The target is an HPr family phosphocarrier protein from Bacillaceae. Its site consists mainly of strands that expose hydrophobic and aromatic side chains, bordered by aspartate-rich loops.

Target sequence: MIIPFQFKEKDDVVKLNKIATNYSFDIWIHNDDQMVDAKTILALYTLPFNKELKLVFDNDVNSRLLVEEMRLFVKRRK

The binder is a nanobody, which starts as: EVQVVESGGGLVQPGGSLRLSCAASGFSSSSRILIFGWYRQAPGNQHERVAIIALYGSTDYPDSVKGRFTISRDNAKNTGYLQMNSLKSEDTAVYYCATFIRLSPGYATRYWGQGTQVTVSS

Every effect on binding described here, like every structure, is computed rather than measured. Numbering is sequential along each chain and follows no antibody scheme. Edits are always made to the best binder so far, called the parent sequence.

## Mutant 1

Problem: What happens with isoleucine in place of Phe100 and valine in place of Ala108, both in CDR3?

Solution: Predicted binding diminishes sharply. Phe100 lies against target His30, Asp33, Gln34 and Met35, and Ala108 against target Trp28 and Met35. The branched replacements may fit poorly, but no reliable pose emerges to show how.

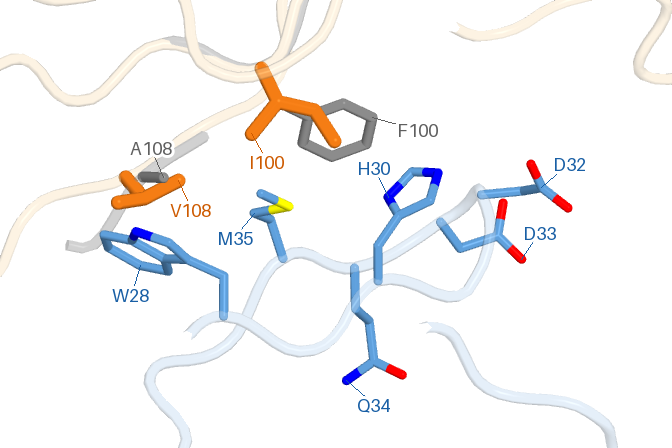
Ile100 and Val108 overlaid on the parent pose near target Trp28, His30 and Met35, with old side chains gray, new ones orange and target residues blue. Each close-up shows one of several predicted models, with close polar atoms joined by dashes; the discussion ignores those that don't recur across predictions.

## Mutant 2

Problem: What about arginine in place of Asp60 in CDR2 and lysine in place of Phe100?

Solution: The calculation strongly disfavors the pair and cannot place it confidently. Arginine would reverse the charge that pairs with target Lys54, while lysine would bring charge into an aromatic contact.

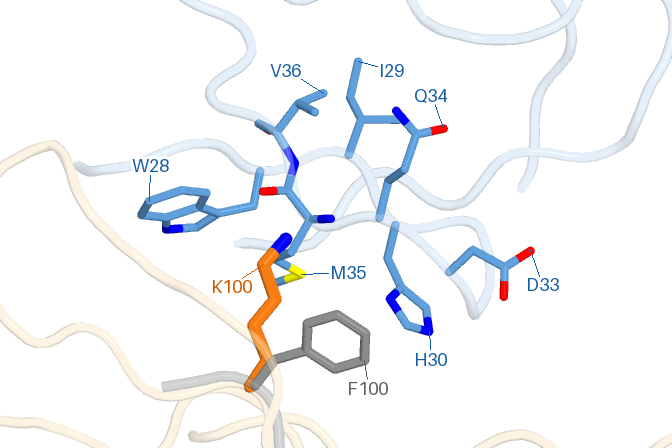
Lys100 overlaid on the parent pose near target His30 and Met35.

## Mutant 3

Problem: How does CDR3 take valine in place of Tyr107 and isoleucine in place of Ala108?

Solution: Predicted binding is essentially unchanged, and the parent sequence stays. Position 107 loses a glancing contact with target Trp28, while Ile108 keeps target Trp28 and Met35 and adds Val36.

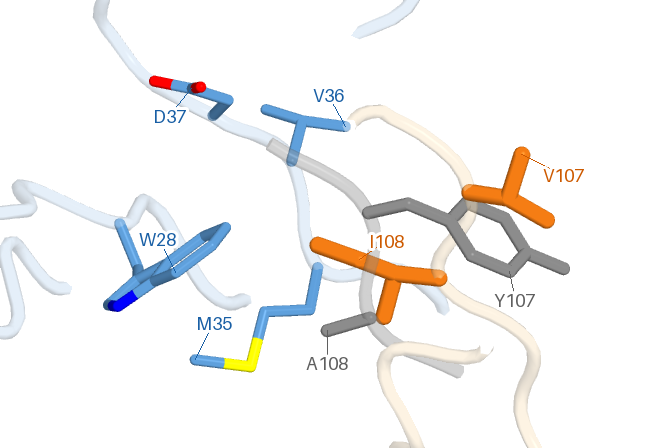
Val107 and Ile108 with target Trp28, Met35 and Val36.

## Mutant 4

Problem: What follows from threonine in place of Ile35 in CDR1 and proline in place of Arg110 in CDR3?

Solution: They are predicted to impair binding severely, leaving the pose uncertain. Threonine offers target His30 and Met35 less hydrophobic surface. Proline cannot reproduce arginine's salt bridge to target Asp33 or its hydrogen bond to the Asp32 backbone.

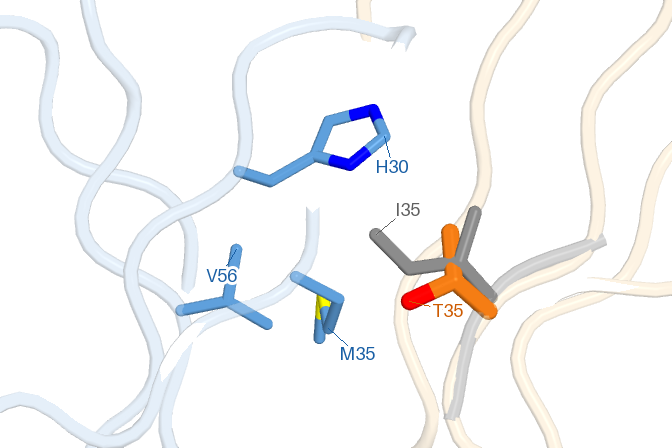
Thr35 overlaid on the parent pose near target His30 and Met35.

## Mutant 5

Problem: What about aspartate in place of Leu34, tryptophan in place of Tyr56 and isoleucine in place of Ala108?

Solution: The trio is strongly disfavored, with no dependable pose. Ile108 is tolerated in mutant 3, so suspicion falls on charge where Leu34 covers target Trp28 and Met35, or bulk beside target Asp58.

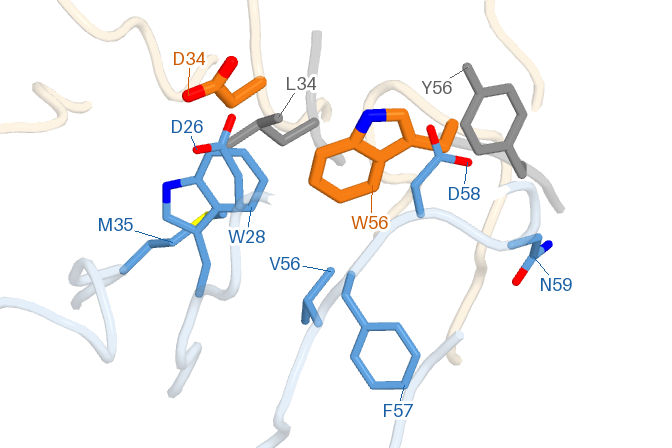
Asp34 and Trp56 with target Trp28, Met35 and Asp58.

## Mutant 6

Problem: Does leucine in place of Ile35 matter?

Solution: It is predicted to improve binding and joins the parent sequence. Both isomers touch target His30 and Met35, so the contacts do not explain the gain; leucine's branching may simply fit better.

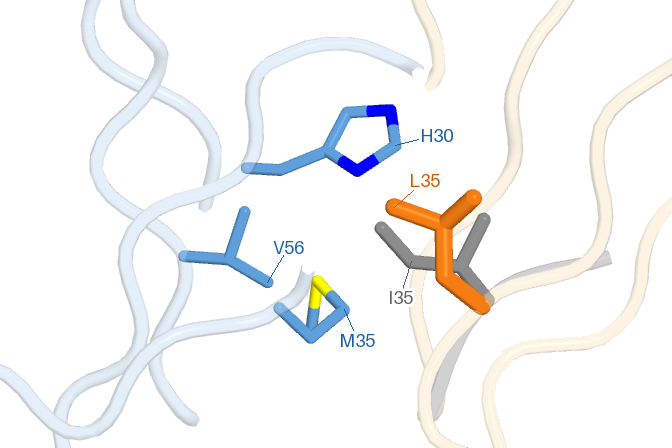
Leu35 with target His30, Met35 and Val56.

## Mutant 7

Problem: What happens with isoleucine in place of Leu35, glutamate in place of Ser58 and isoleucine in place of Thr59?

Solution: Computed binding diminishes greatly, and the pose is unresolved. Besides undoing the previous gain, this removes a serine that nestles against target Met1 and Ile2 and hydrogen-bonds to the Met1 backbone. Thr59 only grazes target Ile2.

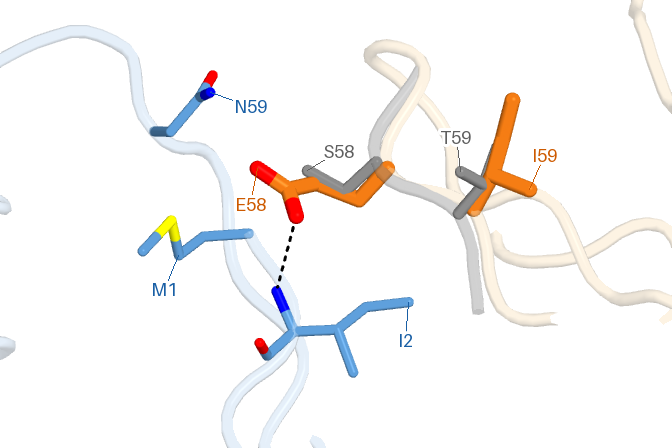
Glu58 and Ile59 with target Met1 and Ile2.

## Mutant 8

Problem: What do proline in place of Ser28 and phenylalanine in place of Tyr107 do?

Solution: They are predicted to boost binding, and both are kept. Position 28 in CDR1 makes no lasting contact either way. Phe107, lacking tyrosine's hydroxyl, settles against target Val36 and helix residues Ala43 and Thr46. Binder Gly106 and Ala108 gain backbone-to-backbone hydrogen bonds with target Asp37 and Met35, respectively. These gains apparently outweigh the loss of Ala108's contact with target Trp28 and of the salt bridges from binder Asp60 and Arg102 to target Lys54 and Asp26.

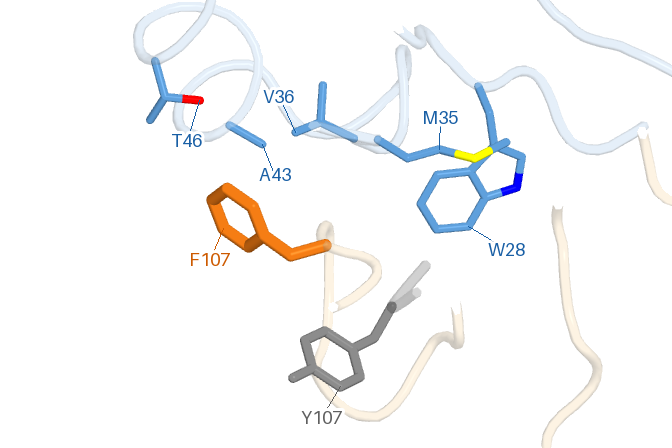
Phe107 with target Val36, Ala43 and Thr46.

## Mutant 9

Problem: How do methionine in place of Asp60 and histidine in place of Phe100 fare?

Solution: The calculation disfavors them. Met60 keeps target Lys54 and adds Ile2, but His100 loses target Asp33. The smaller, more polar ring may be responsible.

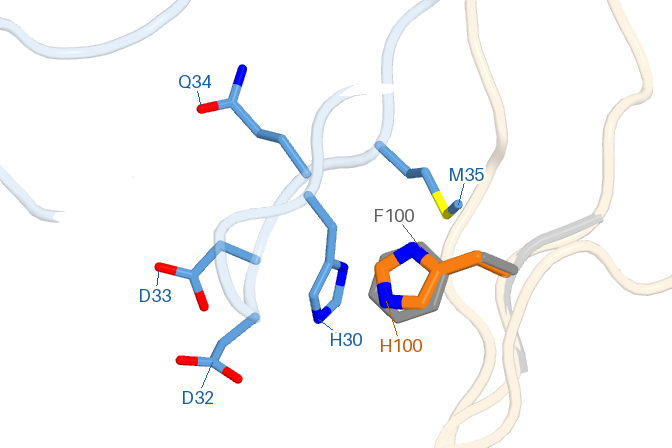
His100 with target His30, Asp33, Gln34 and Met35.

## Mutant 10

Problem: What about histidine in place of Tyr56, tyrosine in place of Phe100 and tryptophan in place of Ala108?

Solution: Together they are predicted to impair binding greatly. His56 gains hydrogen bonds to target Asp58 and Asp60, while Tyr100 and Trp108 bond to the target backbone. However, binder Arg49 loses its salt bridge to target Asp32, and Ile52 leaves target Lys54, suggesting that the added bulk shifts the interface.

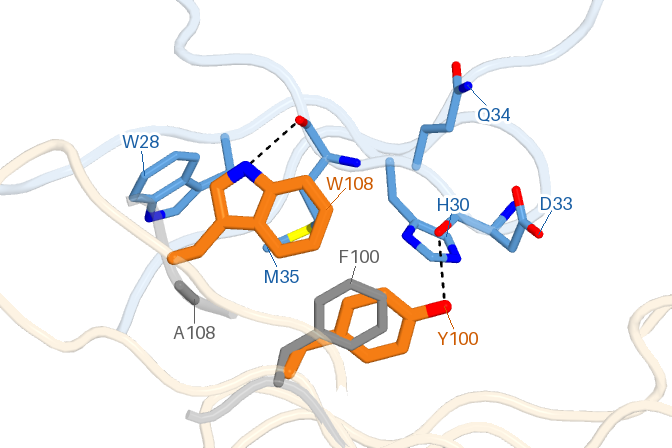
Tyr100 and Trp108 near target Trp28, Asp33 and Met35, with the old binder overlaid on the new pose.

## Mutant 11

Problem: What results from phenylalanine in place of Tyr56, tyrosine in place of Ser58 and glutamate in place of Phe107?

Solution: Predicted binding diminishes steeply. Phe56 stays against target Asp58 and Tyr58 adds target Asn59, but binder Ile52 loses target Ile2. Glu107 gives up target Ala43 and Thr46, plausibly because charge suits that largely nonpolar patch poorly.

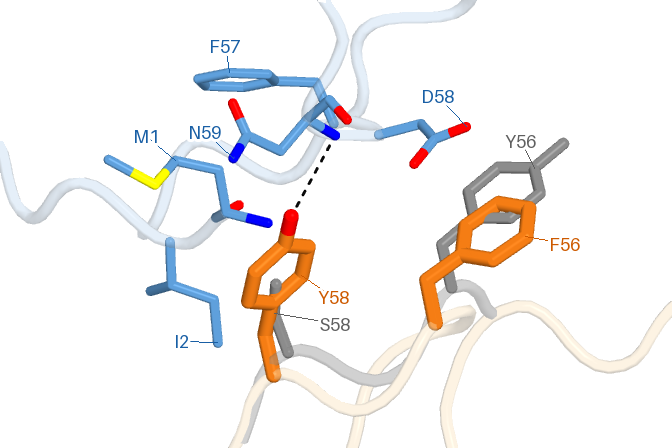
Phe56 and Tyr58 with target Met1, Asp58 and Asn59.

## Mutant 12

Problem: What does tyrosine in place of Leu34 do?

Solution: The calculation rates it about equal, so leucine stays. Tyrosine keeps target Trp28 but loses Met35. Salt bridges from binder Asp60 and Arg102 to target Lys54 and Asp37 may compensate.

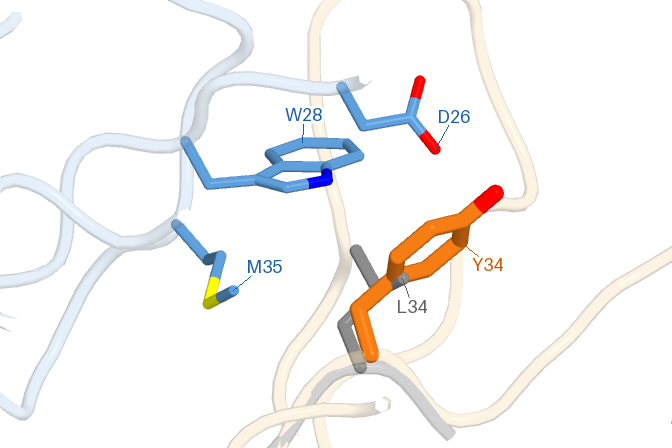
Tyr34 with target Asp26, Trp28 and Met35.

## Mutant 13

Problem: How about methionine in place of Ser58 and asparagine in place of Phe100?

Solution: This mutant is heavily disfavored and has no convincing pose. It removes both the hydroxyl beside target Met1 and the ring over target His30 and Met35; either could matter.

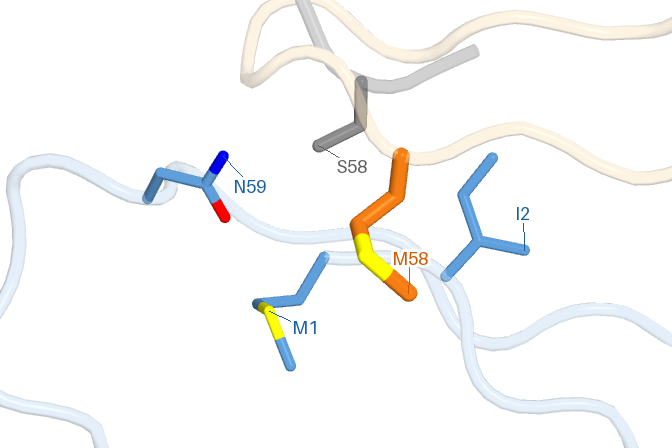
Met58 with target Met1, Ile2 and Asn59.

## Mutant 14

Problem: What happens with methionine in place of Phe36, aspartate in place of Ala54 and isoleucine in place of Leu55?

Solution: Predicted binding improves, and all three enter the parent sequence. In CDR2, Ala54 merely brushes target Val56, whereas Asp54 rests against it and hydrogen-bonds to the target's Met1 backbone. Positions 36 and 55 lack steady contacts before and after, but may contribute indirectly.

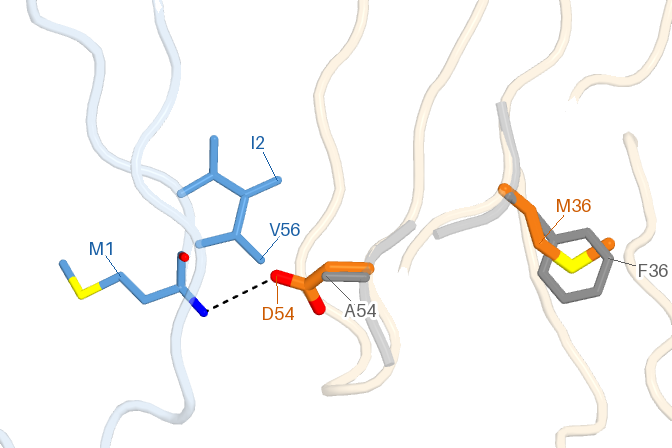
Asp54 and Met36 with target Met1, Ile2 and Val56.

## Mutant 15

Problem: What about valine in place of Leu35, glycine in place of Tyr56 and glutamate in place of Ser58?

Solution: The edits are predicted to diminish binding drastically, and no clear pose remains. Valine shortens the reach toward target His30 and Met35, glycine removes the ring against target Phe57 and Asp58, and glutamate may crowd target Met1.

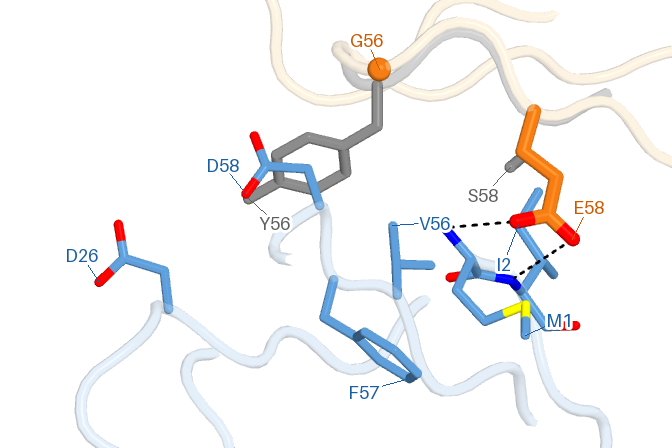
Gly56 and Glu58 with target Met1, Phe57 and Asp58.

## Mutant 16

Problem: How does phenylalanine in place of Tyr56 fare alone?

Solution: It is predicted to impair binding. Both rings touch target Phe57 and Asp58, so the contacts leave this unexplained. The hydroxyl may suit the polar surroundings.

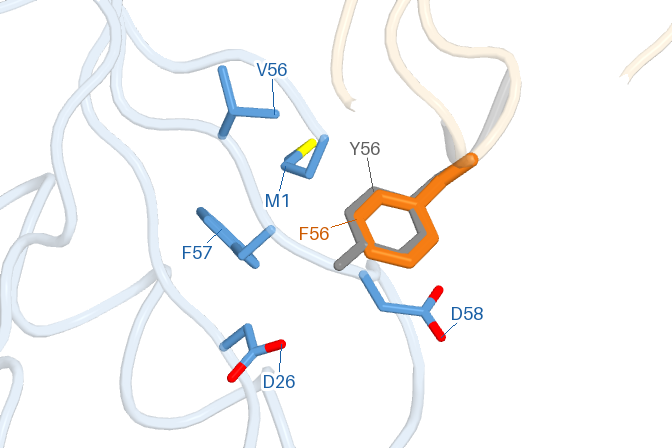
Phe56 with target Phe57 and Asp58.

## Mutant 17

Problem: What follows from glutamate in place of Asp54, leucine in place of Tyr56 and glutamate in place of Arg110?

Solution: The calculation strongly disfavors them and finds no trustworthy pose. Glu54 lengthens the side chain at target Met1, Leu56 removes the ring beside target Phe57, and Glu110 probably repels target Asp33, arginine's former partner.

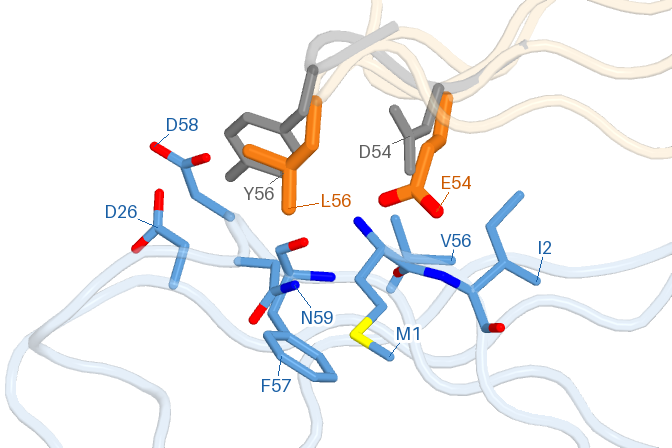
Glu54 and Leu56 overlaid on the parent pose near target Met1, Val56 and Phe57.

## Mutant 18

Problem: What does tyrosine in place of Phe100 do by itself?

Solution: One added hydroxyl is predicted to impair binding severely. The ring keeps target His30 and Met35 and gains a hydrogen bond to the Asp32 backbone, but loses Asp33 and Gln34. Close packing against this target loop seems worth more than the new bond.

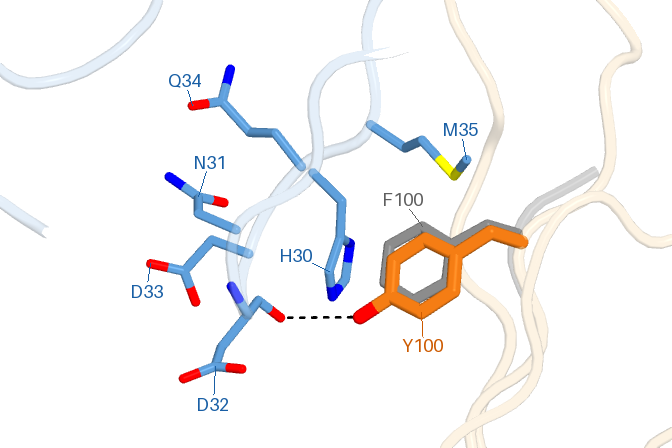
Tyr100 with target His30, Asp32, Asp33, Gln34 and Met35.

## Mutant 19

Problem: What happens with serine in place of Leu35 and tryptophan in place of Asp60?

Solution: Modelled binding diminishes sharply, without a settled pose. Serine probably leaves target His30 and Met35 poorly covered, while tryptophan may crowd target Lys54.

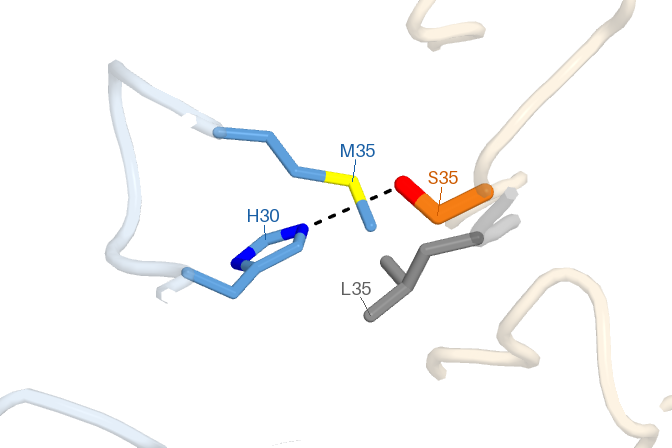
Ser35 with target His30 and Met35.

## What the target wants

Mutant 14 is the best design, predicted to bind far better than the start. It carries Pro28, Leu35, Met36, Asp54, Ile55 and Phe107.

Final sequence: EVQVVESGGGLVQPGGSLRLSCAASGFPSSSRILLMGWYRQAPGNQHERVAIIDIYGSTDYPDSVKGRFTISRDNAKNTGYLQMNSLKSEDTAVYYCATFIRLSPGFATRYWGQGTQVTVSS

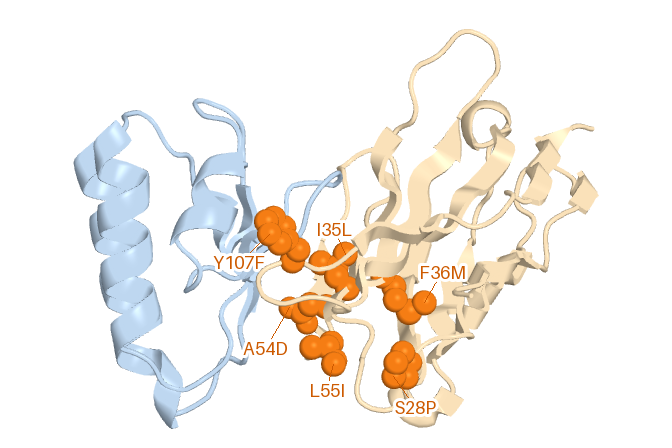
The final complex, with the target pale blue, the binder pale orange and side chains that differ from the start as orange spheres.

The predictions favor a hydrophobic center over target Trp28, His30 and Met35: phenylalanine at binder position 100, leucine at 35, and leucine or tyrosine at 34. Alongside it, the favored design sets Phe107 against the target's helix and pairs the CDR3 backbone with the target's.

Around that center, the calculation prefers tyrosine to phenylalanine at 56. It also favors designs with short polar Asp54 and Ser58 at the target's N-terminus, and with Arg110 and framework Tyr39 and Arg49 facing target Asp32 and Asp33, though none of these is tested alone. The predictions argue against replacing Phe100, even with tyrosine, and, judging from combined edits, against small or polar residues at 35, bulk at 58, and acidic residues at 34, 107 or 110.